# Mutating a nanobody against RutC

The target is 3-aminoacrylate deaminase RutC from Methylorubrum extorquens.

Target sequence: MPKTVVIPPGTGKPLAPYVPGTLADGVLYVSGTLPLDAEANVVHEGDAGAQTRHVLETIKGVVEAAGGSMDDVTFNHIFLKDWADYGAINAVYATYFPGEKPARYCIQCGLVKPTALVEIASVAHIGKPA

Starting nanobody, numbered sequentially rather than by an antibody scheme: EVQLVESGGRLVRTGGSLRLSCAASGDTSNIYLLGWFRQAPGKEREVVAEITAKDGSTWHADFVKGRFTISRDNAKNTVYLQMNSLKPEDTAVYYCAAFEILGPFDFSMHWGQGTQVTVSS

Predicted structure:
Amino acid sequence: MPKTVVIPPGTGKPLAPYVPGTLADGVLYVSGTLPLDAEANVVHEGDAGAQTRHVLETIKGVVEAAGGSMDDVTFNHIFLKDWADYGAINAVYATYFPGEKPARYCIQCGLVKPTALVEIASVAHIGKPA
Amino acid sequence: EVQLVESGGRLVRTGGSLRLSCAASGDTSNIYLLGWFRQAPGKEREVVAEITAKDGSTWHADFVKGRFTISRDNAKNTVYLQMNSLKPEDTAVYYCAAFEILGPFDFSMHWGQGTQVTVSS
């Protein structure tokens, strides 16, 4: 089963050996996404809502580069650093999925950048034009 | 409970301007985020702009940057969307929304009933 690498225009330097997304059989796997600028620096330090927005805009860019939209997202893996940020993360998250919601989980854990408060990995099912 | 009522939607010509209003009532003290969303015919609802209640920070979707501005008047509990340089693609029902944080695991999202904006050639 072949896979296609999905790299949106303007994608920054990767932090580790991964690509932004892989597409196989219409299923897009978006890598765990941290709130990083193009130089892999954490942005919006101390602001989980703004970090979540940055992360979801990045994921949206990968999904759109694969030919889909955020409506095609079926599963989100949400990692947060501190439960105190759960409300702010959910507030922004809800604005990206205002209709039918994807499945998800949310857990507390350490992240690979000390000032990253949130990381999200997404799965989308991309429809193919006939 | 928080209630939201949109107003100001109407027919405008391409290139025109329009200001939408969203009046919030009830206990607004736990609102974290207010925003404008839109839903065009046959499309999913999408976020247009947001304003954070605590510090007034704003965010605008790329497809409206430079054209639309969210703002609010705390004294009137009202959020605005100033829409300039309107295009036919901006035709949609516009919804106001508010996200409340009531506790560590207690949230609610509130929607208005929507106001129609139609942009003609």

All structures and binding outcomes here are computed predictions, with no affinity measurements behind them.

## Round 1: F to M at position 99, I to Q at position 101

What happens when two hydrophobic residues in the binder's CDR3 become flexible methionine and polar glutamine? The pair is predicted to impair binding severely.

In the starting design, F99 lies against target N90, A91 and A94, and I101 covers target G87. The variant has no reliable modelled placement. These mostly small helix residues may need bulky, nonpolar cover. The starting design remains the incumbent, the best so far.

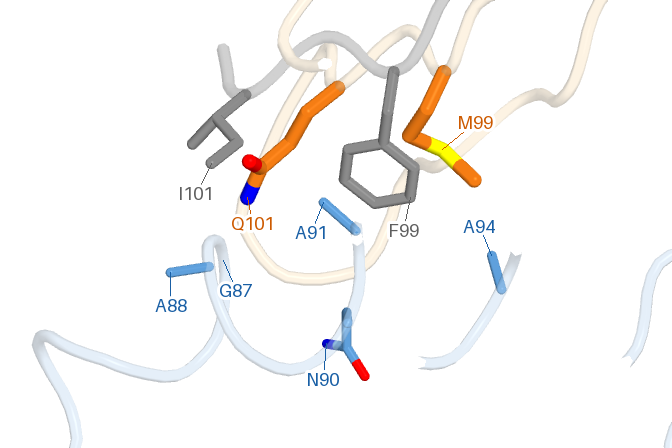
F to M at position 99 and I to Q at position 101, with old side chains gray, new ones orange, and target G87, N90, A91 and A94 blue. Only one of the repeated predictions is pictured each time, with dashes for its possible hydrogen bonds; the discussion ignores those that don't recur across predictions.

## Round 2: W to V at position 59, I to T at position 101

How do smaller side chains in CDR2 and CDR3 fare? The modelled interaction gets much weaker, and the incumbent stays.

Binder W59 spans target R53 and E57. Valine probably cannot cover both long side chains, while threonine offers target G87 less nonpolar surface. With the variant's pose uncertain, either loss could be responsible.

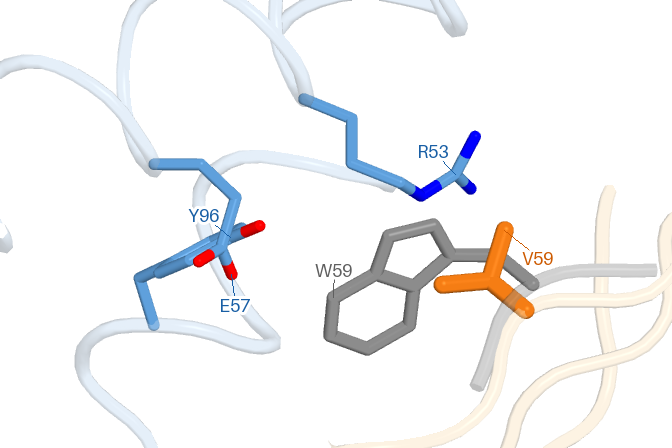
W to V at position 59, beside target R53, E57 and Y96.

## Round 3: I to T at position 101, F to V at position 107

What if that threonine comes with a smaller residue elsewhere in CDR3? This is computed to be strongly unfavorable, and neither mutation is kept.

Binder F107 rests on target Y86 and G87, and I101 also meets G87. Shrinking both may uncover that stretch of helix, although no dependable pose shows it.

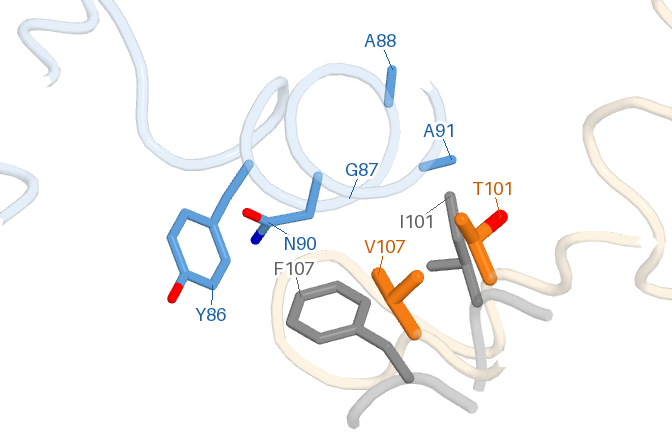
F to V at position 107 and I to T at position 101, near target Y86, G87 and N90.

## Round 4: T to I at position 28, L to R at position 33

What do an isoleucine and a positive charge do in CDR1? They are predicted to impair binding, so both are dropped.

Binder T28 has no consistent target contact, whereas L33 touches target A91. Arginine would bring charge to a nonpolar spot near the target's positive R53. That is a plausible cost, but the mutations are not separated and their new contacts are unresolved.

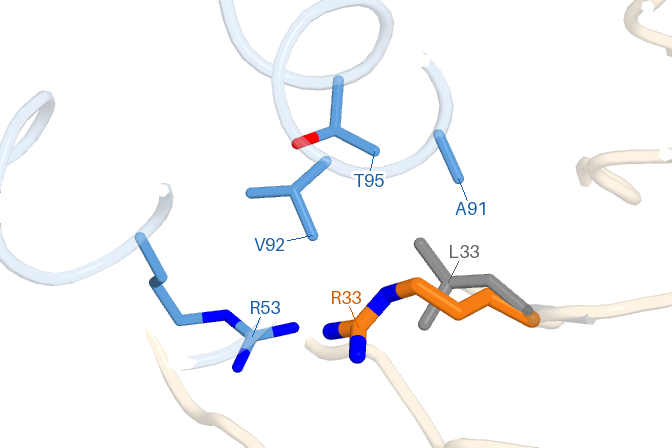
L to R at position 33, overlaid on the incumbent's pose with target R53, A91, V92 and T95.

## Round 5: L to Y at position 33, E to H at position 50

How does the binder respond to new rings in CDR1 and CDR2? Its modelled interaction becomes far weaker, leaving the incumbent in place.

Binder E50 forms a salt bridge with target R53 and a hydrogen bond to target T95. Mostly neutral histidine would give up the charge pairing, and tyrosine may crowd target A91 where leucine fits. Both are inferences, since the variant cannot be placed with confidence.

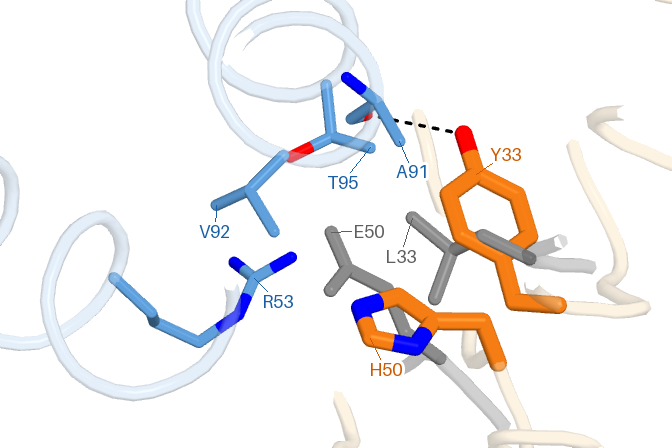
L to Y at position 33 and E to H at position 50, with target R53, A91 and T95.

## Round 6: F to Q at position 107

What follows from exchanging a CDR3 ring for an amide? The mutation is predicted to improve binding, and this variant becomes the incumbent.

Where F107 leaned on target Y86 and G87, Q107 makes a hydrogen bond to target N90. Binder M109 also gains contact with target A94, while binder F105 loses target W83. A polar partner for N90 appears to be worth more here than aromatic bulk, and the valine of round 3 offers neither.

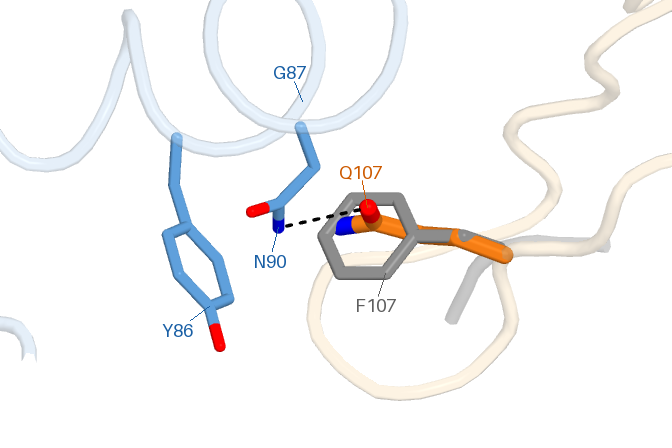
F to Q at position 107, next to target Y86, G87 and N90.

## Round 7: P to I at position 104, S to E at position 108

What comes of adding a branched side chain and an acid to CDR3? The modelled interaction gets stronger, and both mutations carry forward.

Binder P104 only grazes target Y86, but I104 settles against target W83. Binder F105 regains W83 and Q107 meets target Y86, while L33 and M109 lose target V92 and A94, respectively. A close approach of like charges, binder E44 and target D71, also disappears. Position 108 has no lasting contact before or after, so hydrophobic cover of W83 is the likelier explanation, though it is not tested alone.

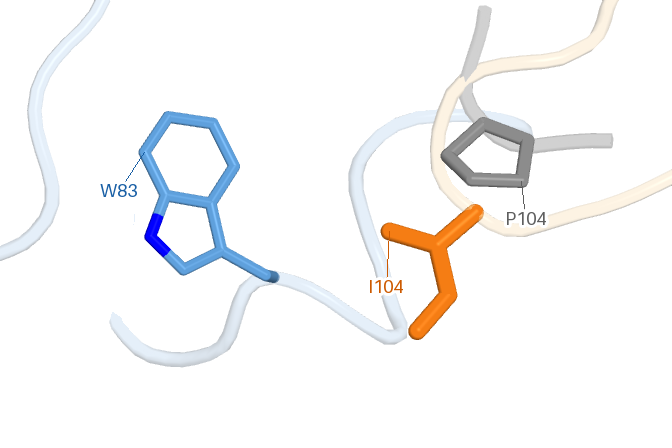
P to I at position 104, beside target W83.

## Round 8: T to I at position 52, F to Y at position 99

Does it matter if CDR2 loses a hydroxyl and CDR3 gains one? Predicted binding is essentially unchanged, so the incumbent stands.

Binder T52 makes no stable contact, and I52 merely brushes target R53. Y99 keeps phenylalanine's contacts with target N90, A91 and A94, suggesting that either ring fits. Elsewhere, binder L33 gains target V92 and T95, Q107 loses target Y86, and E44 again nears the charge of target D71. These shifts may cancel.

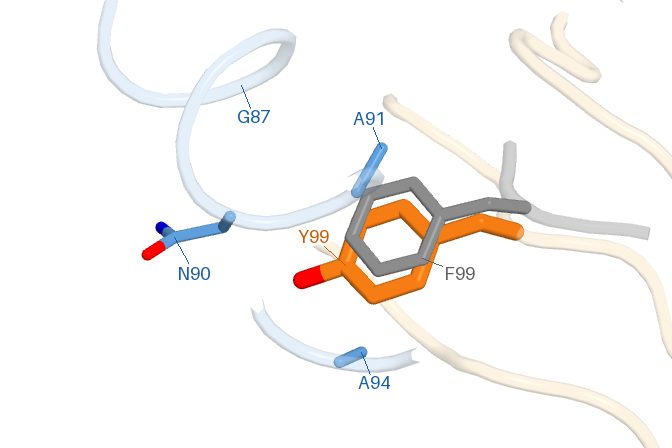
F to Y at position 99, with target G87, N90, A91 and A94.

## Round 9: I to V at position 104

What does trimming one carbon from this CDR3 residue do? The modelled interaction stays about the same, and I104 is retained.

Valine still reaches target W83, so the extra carbon seems dispensable. Binder E44 comes close to the like-charged target D71 without an evident net cost.

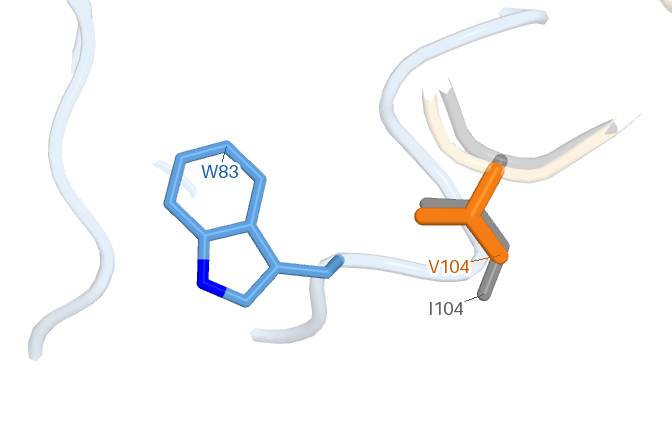
I to V at position 104, next to target W83.

## Round 10: E to I at position 50, I to V at position 104

And if the same valine accompanies a nonpolar residue in CDR2? The combination is computed to be highly unfavorable and is discarded.

Valine alone made little difference, which points to position 50. Isoleucine can reproduce neither glutamate's salt bridge to target R53 nor its hydrogen bond to target T95. Losing these plausibly explains why no convincing pose emerges.

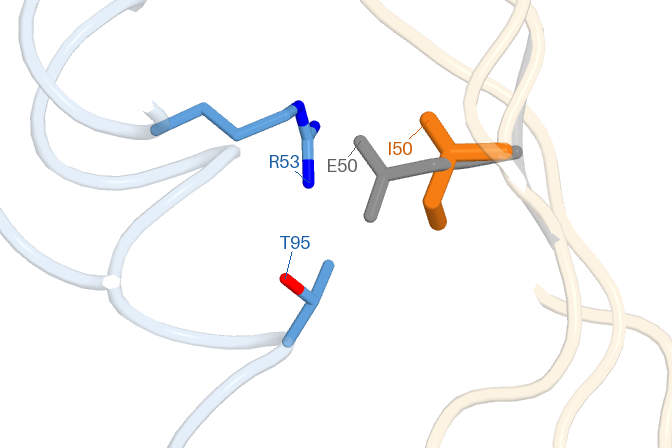
E to I at position 50, superimposed on the incumbent's pose with target R53 and T95.

## Round 11: Y to F at position 32, I to T at position 101

What is the effect of removing a CDR1 hydroxyl while placing threonine in CDR3? It is predicted to impair binding greatly, and the incumbent holds.

Binder Y32 lies over target A88 and A91, next to the G87 covered by I101. The new contacts cannot be assigned reliably. Threonine at 101 has now fared badly with three different partners, which casts suspicion on it without clearing F32.

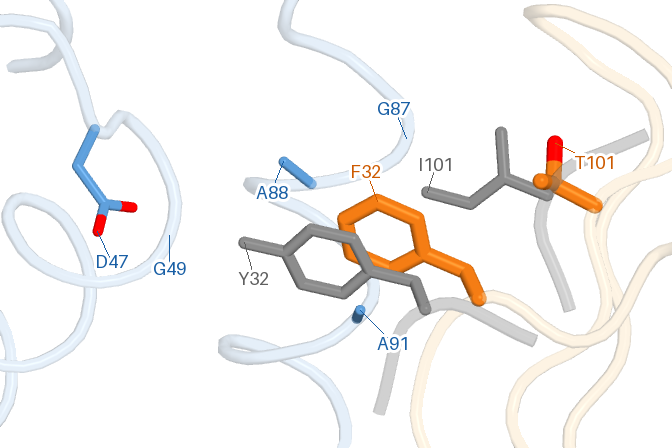
Y to F at position 32 and I to T at position 101, near target D47, G87, A88 and A91.

## Round 12: F to T at position 99, I to L at position 101

How does CDR3 handle a small polar residue together with an isomer of isoleucine? The modelled interaction weakens sharply, so neither is adopted.

L101 still touches target G87, but T99 keeps only target A91, giving up N90 and A94. Binder Q107 also loses target Y86, and E44 nears the charge of target D71. The missing ring seems the clearest cause, although leucine's different branching may contribute.

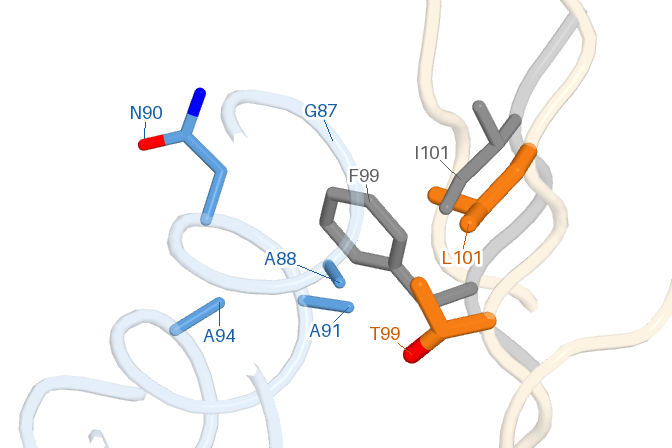
F to T at position 99 and I to L at position 101, with target G87, N90, A91 and A94.

## Round 13: E to D at position 50, F to Y at position 99

What about a shorter acid in CDR2 alongside tyrosine in CDR3? This pair is computed to be favorable and gives the new incumbent.

D50 preserves the salt bridge to target R53, though it loses glutamate's packing against that residue and the hydrogen bond to target T95. Y99 covers the same residues as F99, and binder Q107 loses target Y86. These contacts do not explain the gain. Tyrosine was part of a neutral pair in round 8, hinting at aspartate or the combination, but neither mutation is isolated.

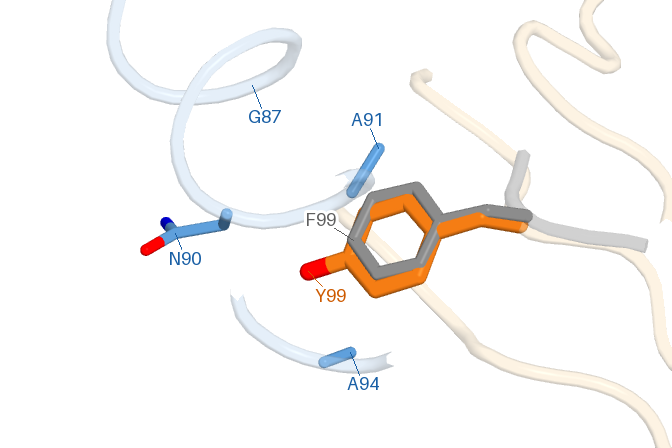
F to Y at position 99, facing target N90, A91 and A94.

## Round 14: D to R at position 50, Y to T at position 99

What if those positions instead take a positive charge and a small side chain? The modelled interaction gets far weaker, and D50 and Y99 stay.

No trustworthy pose results. Arginine would presumably repel target R53, which aspartate attracts, and threonine probably leaves target N90 and A94 uncovered, as in round 12.

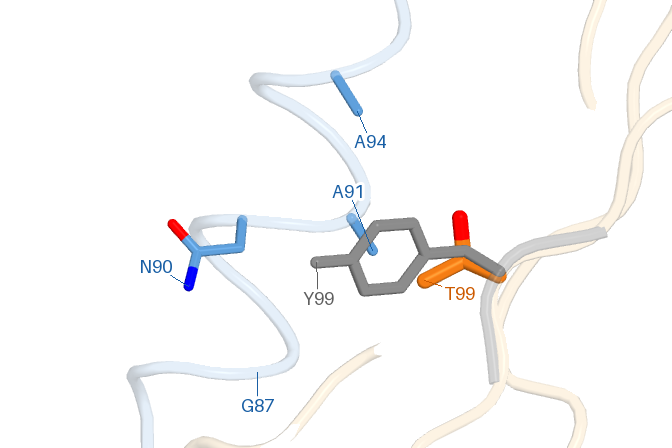
Y to T at position 99, laid over the incumbent's pose with target N90, A91 and A94.

## Round 15: Y to E at position 32, W to V at position 59

How do an acid in CDR1 and valine in CDR2 compare with two aromatics? They are computed to be unfavorable and are not carried forward.

E32 still meets target A88 and A91, but alanines offer its charge no partner. V59 keeps target R53 and loses E57. Binder L33 gains target T95, while F105 and Q107 lose target W83 and G87, respectively. Reduced aromatic cover at either mutated site could explain the decline.

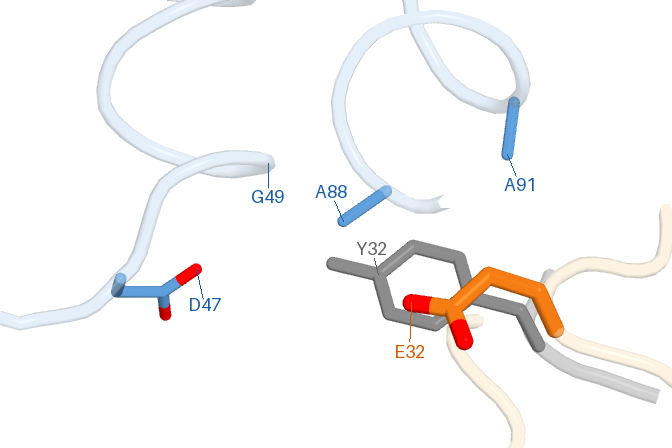
Y to E at position 32, among target D47, G49, A88 and A91.

## Round 16: L to A at position 33, W to R at position 59

What results from alanine in CDR1 and arginine in CDR2? Together they are predicted to impair binding heavily, so the incumbent is kept.

Alanine likely falls short of target A91 and V92, which L33 touches. Arginine could pair with target E57, but it would also neighbor the positive R53 and lacks tryptophan's broad face. The variant's placement is too uncertain to check these ideas.

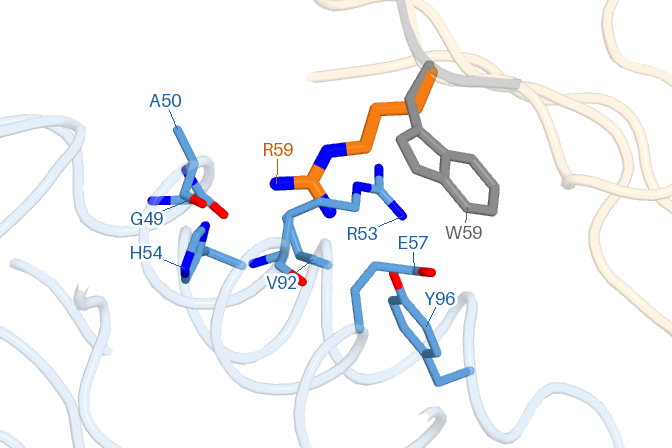
W to R at position 59, mapped onto the incumbent's pose with target R53, H54, E57 and Y96.

## Round 17: I to L at position 104

Does moving the branch of this CDR3 side chain matter? Predicted binding remains about level, and I104 stays.

Leucine keeps target W83 and adds Y86, while binder F105 loses W83 and Q107 loses target G87. The loop appears to trade contacts without a net benefit.

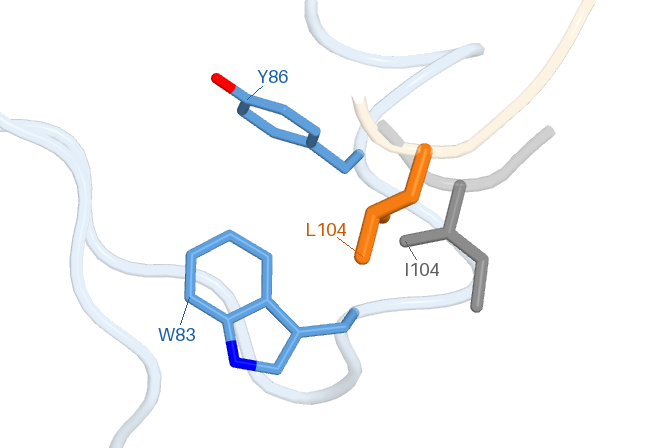
I to L at position 104, beside target W83 and Y86.

## The resulting design

The best design is the incumbent from round 13, whose modelled interaction is much stronger than the start's and whose interface is confidently predicted. It carries E to D at position 50, F to Y at position 99, P to I at position 104, F to Q at position 107 and S to E at position 108.

Final sequence: EVQLVESGGRLVRTGGSLRLSCAASGDTSNIYLLGWFRQAPGKEREVVADITAKDGSTWHADFVKGRFTISRDNAKNTVYLQMNSLKPEDTAVYYCAAYEILGIFDQEMHWGQGTQVTVSS

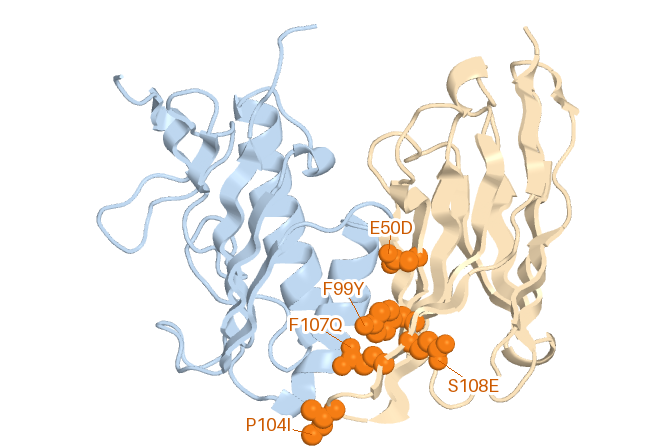
The whole final complex, with the target pale blue, the binder pale orange and side chains that differ from the start as orange spheres.

## What RutC wants from a binder

The predictions favor an acid at binder position 50 to pair with target R53. Over the small residues of the target helix from G87 to A94, they favor an aromatic ring at 99, supported by Y32, L33 and I101. Binder W59 supplies a broad face across target R53 and E57. Evidence for these positions comes from paired mutations, so their individual shares are uncertain.

Glutamine at 107, hydrogen bonding to target N90, is the one predicted gain traced to a single mutation. At 104, isoleucine, valine and leucine serve about equally against target W83. Binder framework residues F37, R45, V47 and W111 cover the target's T95 and P98 patch, but are untested.

The predictions argue against removing or reversing the charge at 50, replacing the rings at 59 or 99 with nonaromatic side chains, making 101 polar, or putting charge at 32 or 33.